# Fitting a nanobody to a charged helical site on a Rhizobium enzyme

A surface crowded with charges is awkward to bind: polar groups that leave water need new partners, and there is little exposed hydrocarbon to bury. The target here, a glycine/D-amino acid oxidase-like deaminating enzyme from Rhizobium (possibly one domain of it), presented such a site, a mostly helical patch mixing carboxylates and arginines with a few leucines and methionines. The binder was a 120-residue nanobody. Every structure and effect described here came from computation, not measurement.

Target sequence: MALHLWTKPVTVEARATGGRIRIPSPDRALEYMMNEWPTLEEGQAYKEAKQAMLDAAEGNIDPESARQAFIAALEEGEVYVFDK

Starting nanobody: QVQLQESGGGLVQPGGSLRLSCAASGSISSMGYMGWYRQDPGKGRELVALIFRAGNLEYAGSVKGRFTISRDNAKNTVYLEMSSLKPEDTAVYYCNAVRFDDDGYPTKFWGQGTQVTVSS

Folding the sequences together gives this model.
């Protein structure tokens, strides 16, 4: 099974530690969204990004489109993103 | 290298039930997520269900309410309980596991698949 990596990883702030979380692929983004999402609210951008991560992990959409959907969800959740 | 082996597939009538098992050759507690995909001949693989390390679940809309994913970390096994089976559930079901390294890069493991056929 081919891996669908982002040419440019998404790096987010880990508010609890002040550290950085490097997210290089839709698979890791999905895990982050399901395990580590910092809020209880799941808005429209979150729902769209979750579907985009699932689709991209299967090669069903363009990886860059999935990356942008993920960034939109992070912005909706007020998660700081380094070097967009 | 983790090996995954599916079992529990077979022929069942519409409305019937099956339980699939996916036995791993090593610990599953460190996997970021595991789950089930299915595939008809000539098509891509379709997500069925995922279970994440923290216990969160994801289901395809077409199986929600009918299928239940679960795991037993002591037995290194993931299960798919299928009920109210329909002919459109006919497929080869594949177990999948994904582990992430410290930098977030995935390694994916796949089983060889088990056939589920729902037919009168």
């Amino acid at each position: 099974m081919a891996l669908h990596l982002w040419t440019k990883p998404v790096t987010v702030e880990a508010r609890a530690t002040g550290g950085r979380i490097r997210i290089p692929s839709p698979d890791r983004a999905l895990e982050y969204m399901m395990n580590e999402w910092p809020t209880l609210e799941e808005g429209q951008a979150y729902k769209e990004a979750k579907q985009a991560m699932l689709d991209a992990a299967e090669g069903n959409i363009d990886p860059e489109s999935a990356r942008q959907a993920f960034i939109a969800a992070l912005e909706e959740g007020e998660v700081y993103v380094f070097d967009k | 290298q983790v090996q995954l082996q599916e079992s529990g597939g077979g022929l069942v009538q519409p409305g019937g039930s099956l339980r699939l098992s996916c036995a791993a050759s090593g610990s599953i507690s460190s996997m970021g997520y595991m789950g089930w995909y299915r595939q008809d001949p000539g098509k891509g693989r379709e997500l069925v269900a995922l279970i994440f390390r923290a216990g969160n679940l994801e289901y395809a809309g077409s199986v929600k309410g009918r299928f239940t994913i679960s795991r037993d970390n002591a037995k290194n096994t993931v299960y798919l309980e299928m009920s109210s089976l329909k002919p459109e559930d006919t497929a080869v079901y594949y177990c999948n596991a994904v582990r992430f390294d410290d930098d977030g890069y995935p390694t994916k493991f796949w089983g060889q698949g088990t056939q589920v056929t729902v037919s009168s």

Residues are numbered sequentially along each chain, not by an antibody scheme, and belong to the nanobody unless marked as the target's. A script chose the swaps and applied them to the template, meaning the best design so far. Only a predicted improvement replaced the template.

## CDR1 and CDR3 around the acidic helix

The first design combined G32W/P106N. G32 in CDR1 had only grazed target E31 and N35, while P106 in CDR3 lay against target L5 and D27. With both swapped in, the nanobody ended up a far weaker predicted binder. It could not be placed reliably on the target. The indole may have lacked room, or the asparagine may have loosened CDR3, but the two effects could not be separated.

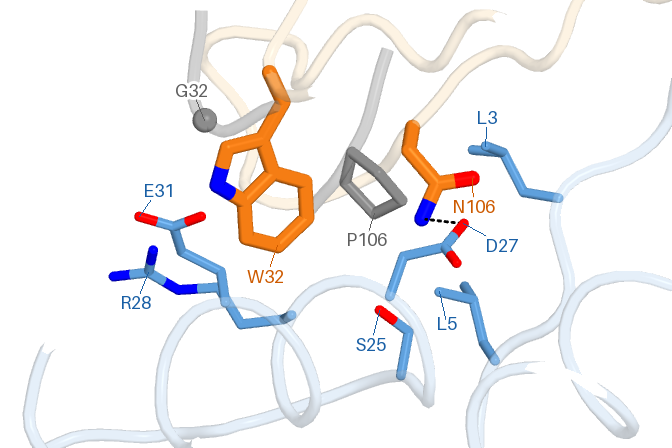
G32W/P106N near target L3, L5, S25, D27, R28 and E31, with old side chains gray, new ones orange and target residues blue. The close-ups each come from a single predicted structure, whose polar contacts are dashed; some don't hold up in repeat predictions, and the text doesn't count them.

Y33R replaced a CDR1 tyrosine that hydrogen-bonded to target D27. The swap appeared inconsequential for predicted binding. The arginine formed salt bridges with target D27 and E31, but R53 lost its own bridge to target E31, so one ion pair may largely have displaced another.

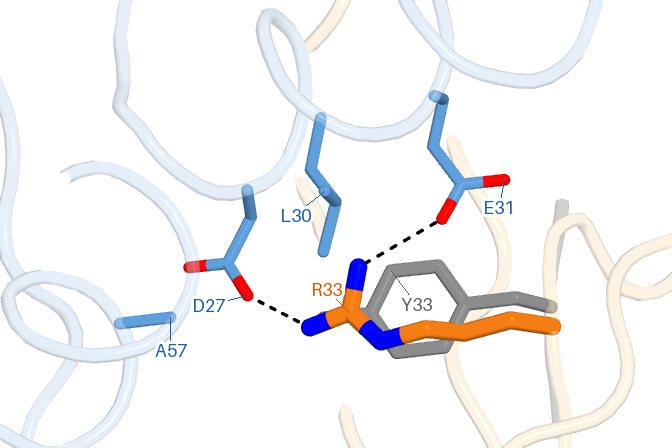
Y33R beside target D27, L30, E31 and A57.

K108E reversed the charge of a CDR3 lysine that paired with target D27 and hydrogen-bonded to the backbone of target A57. Versus the template, it was predicted to bind better, and it was carried forward. The local contacts did not explain this, since E108 sat near the like-charged target D27. Elsewhere, G32, R53 and A54 engaged target N35, while framework Y37 and L47 let go of target E58 and L54. The nanobody may have settled into a better position once the lysine's tether was gone.

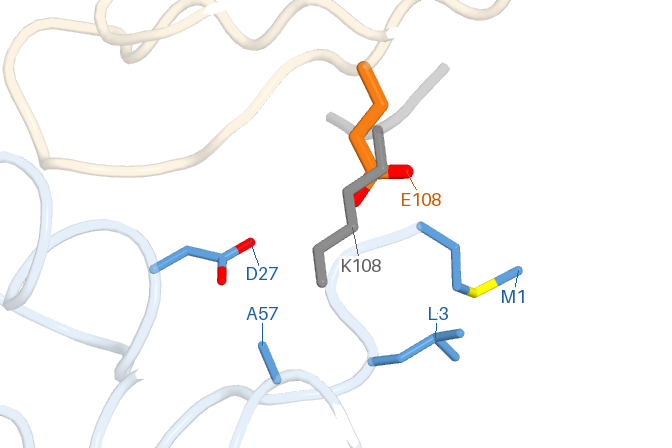
K108E with target M1, L3, D27 and A57.

## The aromatic side chains of CDR2 and CDR3

Y105D removed a CDR3 ring that rested on target L5 and P24. Our calculations indicated that the swap was neutral toward complex formation. D105 made a salt bridge with target R22, and the D103 backbone gained a hydrogen bond to the same arginine. These polar contacts plausibly made up for the lost packing.

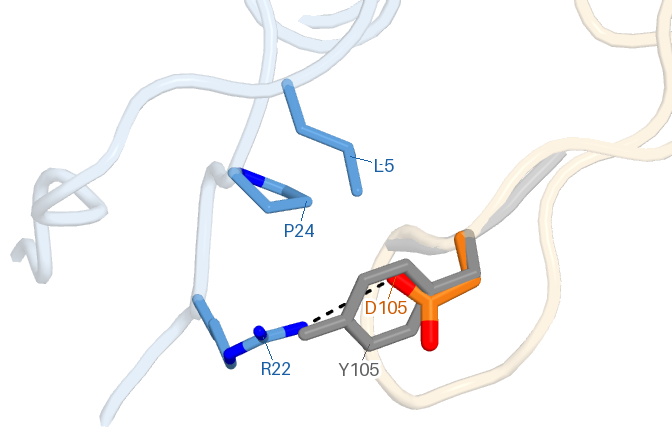
Y105D near target L5, R22 and P24.

F100T shortened a CDR3 side chain that lay across target D27, R28 and E31. With threonine swapped in, the modelled binder ended up much weaker. T100 still touched target R28 and hydrogen-bonded to target E31, but no longer reached target D27, and both F52 and R53 lost their hold on target E31. The broad ring had probably covered the carbon portions of these charged residues and helped seat CDR2.

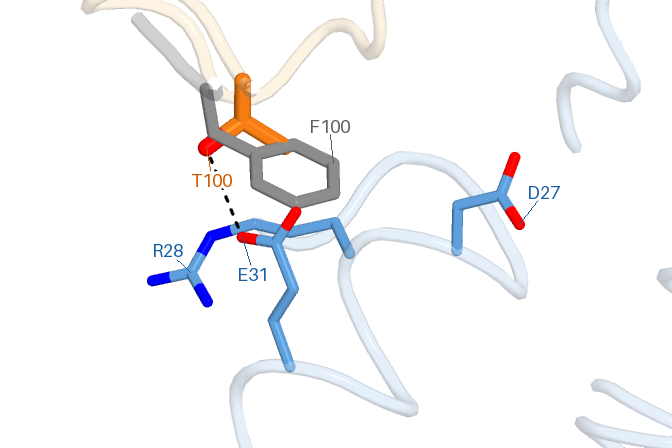
F100T against target D27, R28 and E31.

F52I changed the CDR2 phenylalanine nestled against target L30, E31 and M34. It appeared strongly detrimental to predicted binding. Isoleucine touched target E31, M34 and N35 but missed target L30, and the backbone hydrogen bonds from G32 and R53 to target N35 disappeared. Hydrophobicity alone seemed insufficient without the ring's reach and flat shape.

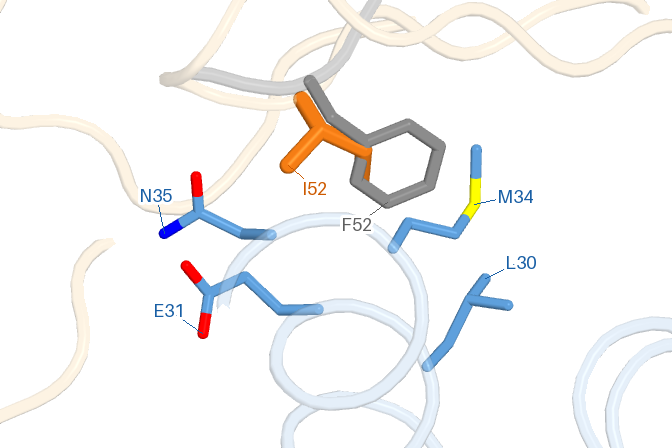
F52I among target L30, E31, M34 and N35.

## CDR3 and the target's N-terminal region

G104P/Y105F altered neighbors in CDR3. G104 had brushed target R22, P24, S25 and R28, and Y105 leaned on target L5 and P24. Versus the template, the pair was predicted to bind far worse. No dependable arrangement of the complex emerged. Proline may have forbidden a backbone shape open to glycine, although loss of the tyrosine hydroxyl could not be ruled out.

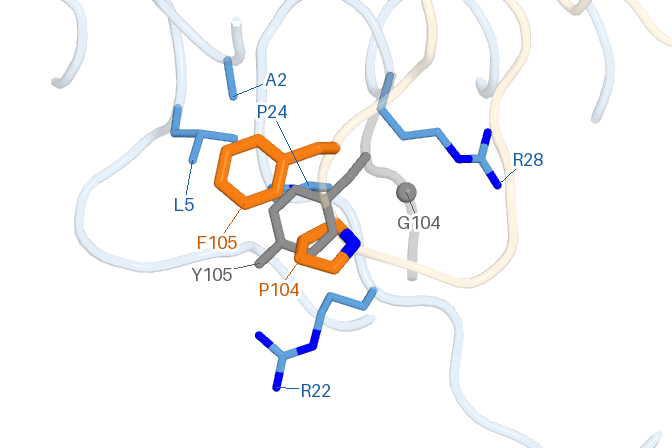
G104P/Y105F laid onto the template's pose, with target A2, L5, R22, P24 and R28.

P106A replaced a proline that, in this template, had no persistent contact with the target. Our calculations indicated that it favored complex formation, and it joined K108E in the template. Alanine only skimmed target L3, but Y105 and the D103 backbone both gained hydrogen bonds to target R22. The benefit was probably indirect, with a less constrained loop better able to approach that arginine.

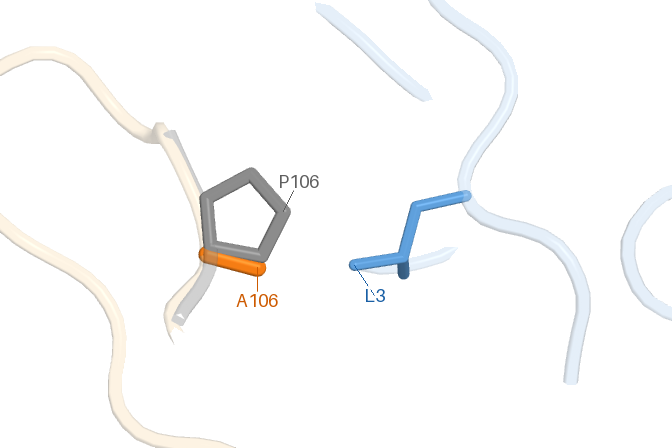
P106A next to target L3.

M31F/Y105D changed a CDR1 methionine with no lasting target contact, along with the tyrosine that now touched target L5 and hydrogen-bonded to target R22. With these swapped in, the nanobody was expected to bind much like the template. F31 found no steady partner, D105 again paired with target R22, and Y33 settled against target D27. A salt bridge once more seemed a fair exchange for the tyrosine's contacts.

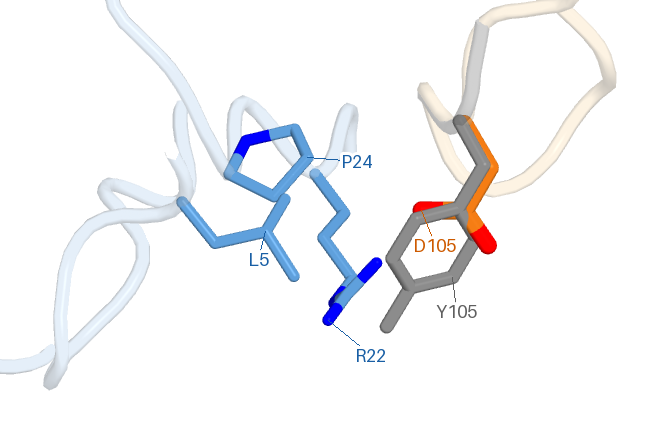
The Y105D swap of this pair, with target L5, R22 and P24.

## The helix end and the edges of the site

G32E/E108S replaced the glycine whose backbone bonded to target N35 and the glutamate lying against target L3, near target D27. The pair appeared severely detrimental to computed binding. The complex was too uncertain for its contacts to be read. A new carboxylate near target E31 might have been repelled, but losing the E108 side chain could also have mattered.

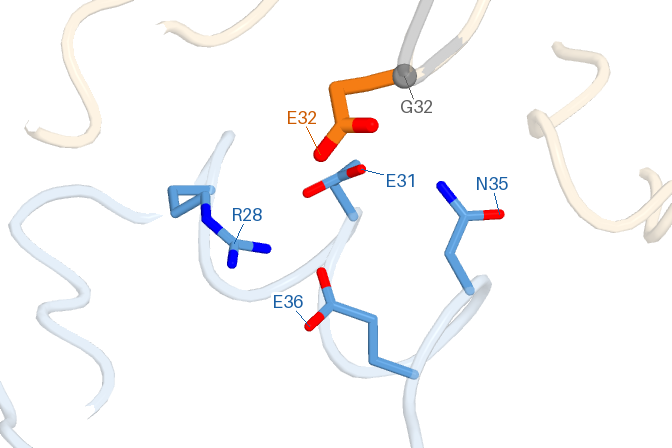
G32E laid onto the template's pose, near target R28, E31, N35 and E36.

L57T changed a CDR2 leucine in only glancing contact with target M34. Versus the template, it was predicted to bind worse. Threonine made the same marginal contact, so the interface offered no clear explanation. The leucine may have helped support the shape of CDR2.

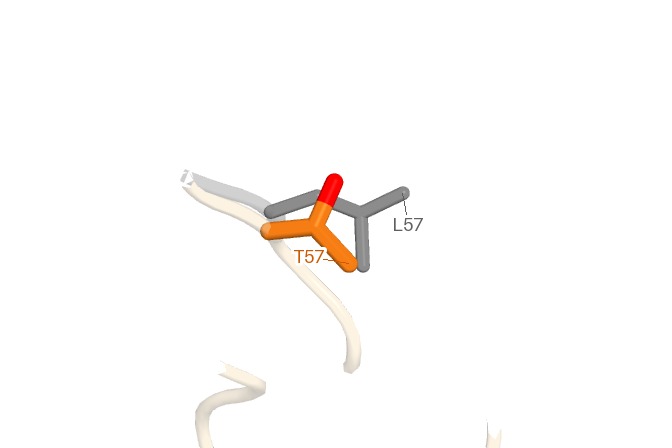
L57T, with no target residue close enough to be drawn.

G32Y/R53H altered two residues whose backbones bonded to target N35, with R53 also supplying a salt bridge to target E31. Our calculations indicated that the pair heavily disfavored complex formation. No trustworthy placement was found. Histidine, shorter and mostly uncharged, would be a poor stand-in for arginine, and tyrosine may have crowded the helix. Either could have accounted for the loss.

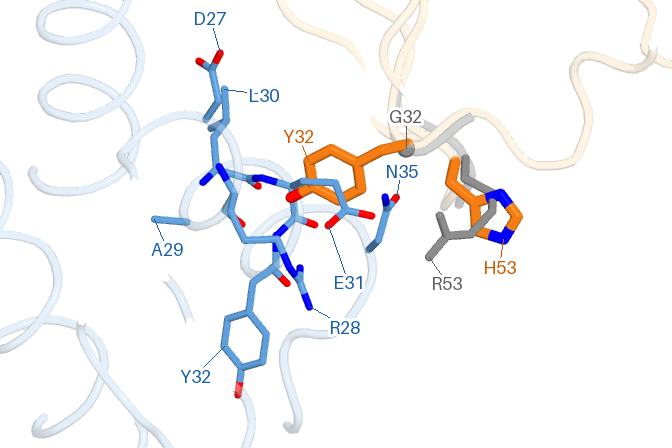
G32Y/R53H laid onto the template's pose, with target residues including D27, R28, E31 and N35.

Y33F/Y105D replaced two tyrosines. Y33 was then only just in reach of target D27, while Y105 engaged target L5 and R22. With both swapped in, predicted binding ended up about level with the template. F33 packed against target D27 and E31, and D105 bridged to target R22. The hydroxyl at position 33 seemed dispensable in this setting.

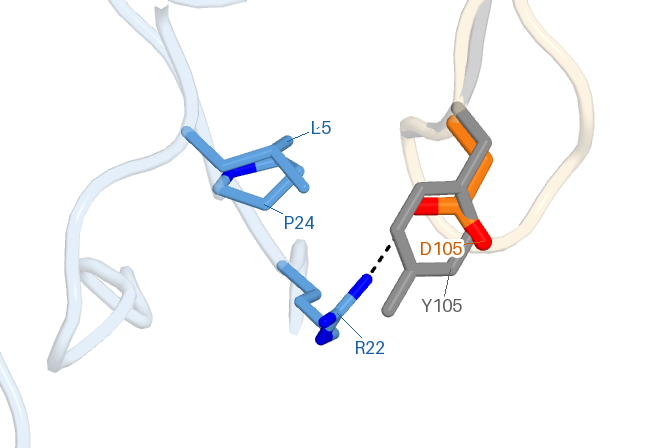
The Y105D half of the design, beside target L5, R22 and P24.

N56G/D103E removed a CDR2 side chain that touched target M34 and hydrogen-bonded to its backbone, and lengthened a CDR3 residue whose own backbone bonded to target R22. The pair appeared beneficial to predicted binding, and both swaps entered the template. G56 scarcely reached target M34, E103 kept the backbone bond, and Y33 gained packing against target D27. Glycine may have let CDR2 relax, but this design alone could not assign the credit.

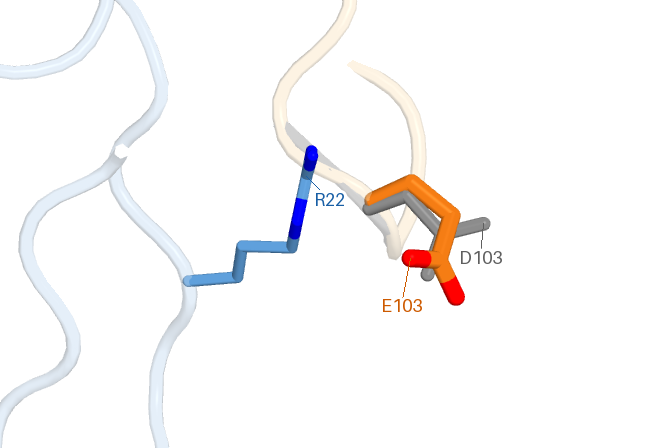
The D103E swap of this pair, with target R22.

## The middle of the helix face and the adjoining strand

Y33H replaced a tyrosine that by now lay against target M1 and D27 and hydrogen-bonded to the latter. Versus the template, it was expected to bind far worse. Histidine kept only the packing with target D27, and G32 and R53 lost their bonds to target N35. Since arginine and phenylalanine had been tolerated in earlier templates, the likelier problem was histidine's smaller size rather than the missing hydroxyl.

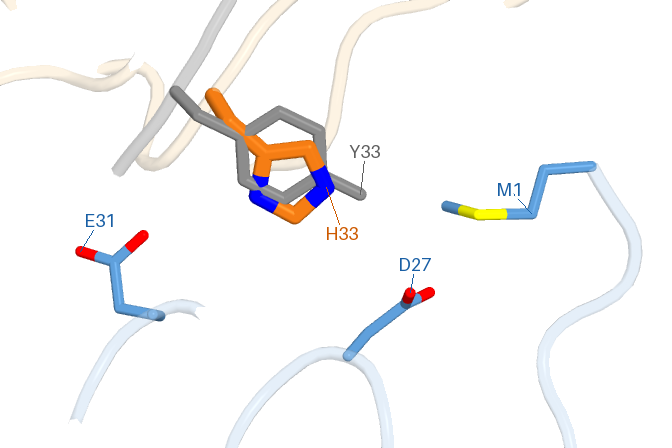
Y33H near target M1, D27 and E31.

F100M/E103D exchanged the ring spanning target D27, R28 and E31 and restored aspartate where the backbone bonded to target R22. Our calculations indicated that the pair strongly disfavored complex formation. Both positions kept their partners, and only the packing of Y33 against target D27 was lost, so the contacts explained little. A flexible methionine may have touched the same residues without fitting them as closely.

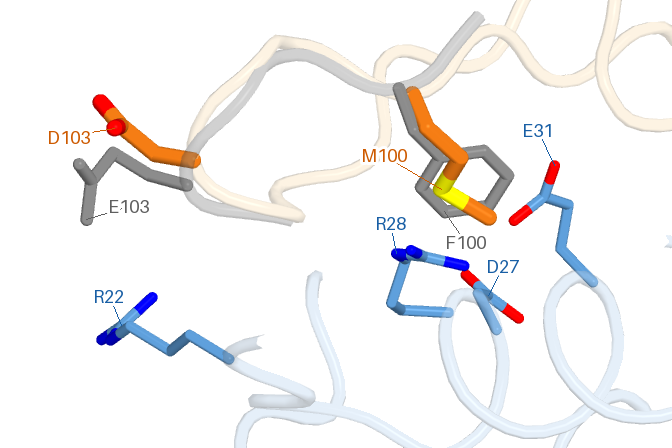
F100M/E103D with target R22, D27, R28 and E31.

F100Y/G104D added a hydroxyl to that same ring and put a carboxylate on the glycine that skirted target R22, P24, S25 and R28. With these swapped in, the nanobody ended up a much weaker binder in the prediction. Its position on the target was unresolved. The nearby arginines apparently offered no rescue, perhaps because the loop needed glycine or the hydroxyl had no room.

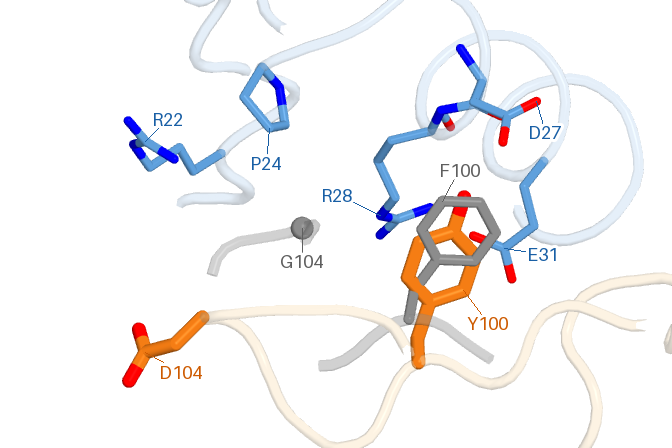
F100Y/G104D laid onto the template's pose, with target R22, P24, D27, R28 and E31.

F52V/G104Y shrank the side chain covering target L30, E31 and M34 and enlarged the same lightly contacting CDR3 glycine. The combination appeared highly detrimental to modelled binding. It gave no credible bound structure. Valine plausibly shared isoleucine's lack of reach, while tyrosine may have distorted CDR3.

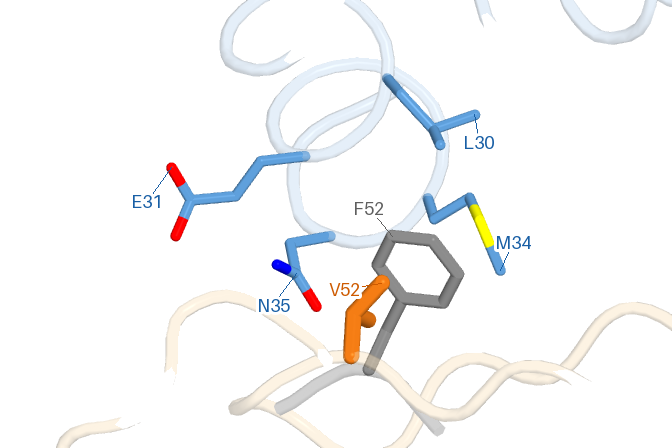
The F52V swap of this pair, with target L30, E31, M34 and N35.

E103D, on its own, shortened the residue whose backbone bonded to target R22. Versus the template, it was predicted to bind about equally well, so E103 stayed. The bond survived, as suited a main-chain contact, although nanobody E58 lost its packing against target L54. This result pointed to N56G as the source of the N56G/D103E gain, and to F100M as the source of the F100M/E103D loss.

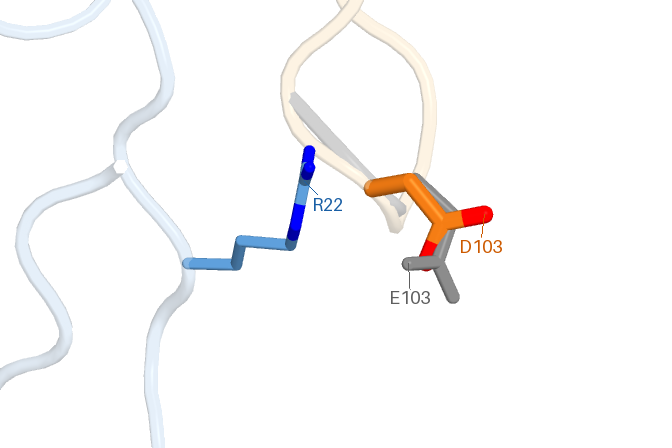
E103D beside target R22.

## The whole interface

The best design carried N56G/D103E/P106A/K108E. It was predicted to bind far better than the starting nanobody, and its interface was modelled with confidence.

Final sequence: QVQLQESGGGLVQPGGSLRLSCAASGSISSMGYMGWYRQDPGKGRELVALIFRAGGLEYAGSVKGRFTISRDNAKNTVYLEMSSLKPEDTAVYYCNAVRFDDEGYATEFWGQGTQVTVSS

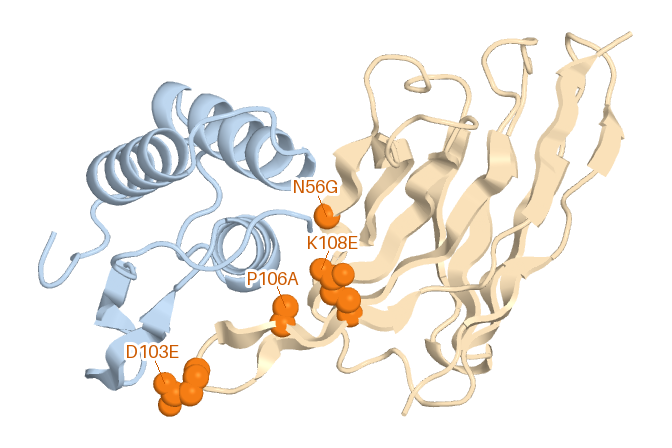
The final complex, with the target pale blue, the nanobody pale orange and side chains that differ from the start as orange spheres.

The predictions favored a binder that laid flat rings on the charged helix, with F52 over target L30, E31 and M34, and F100 over target D27, R28 and E31. Every design that replaced either phenylalanine fared far worse. Position 33, beside target D27, suited a large side chain such as tyrosine, with arginine and phenylalanine tolerated where tried, but not histidine.

Around that core, the favored arrangement paired R53 with target E31 and nanobody E58 with target K50, while the backbones of G32, R53 and A54 held target N35. Target R22 was met by the backbone at position 103, where either acidic residue served, and by tyrosine or aspartate at 105.

The predicted gains came at the margins, from glutamate at 108, alanine at 106 and, by inference, glycine at 56, even where a direct contact was given up. The predictions also favored keeping L57 and avoiding side chains at G32 and G104, although those glycines were only ever changed alongside another residue. Above all, they argued against trading a central ring for an aliphatic or polar side chain, even one that brought a new hydrogen bond.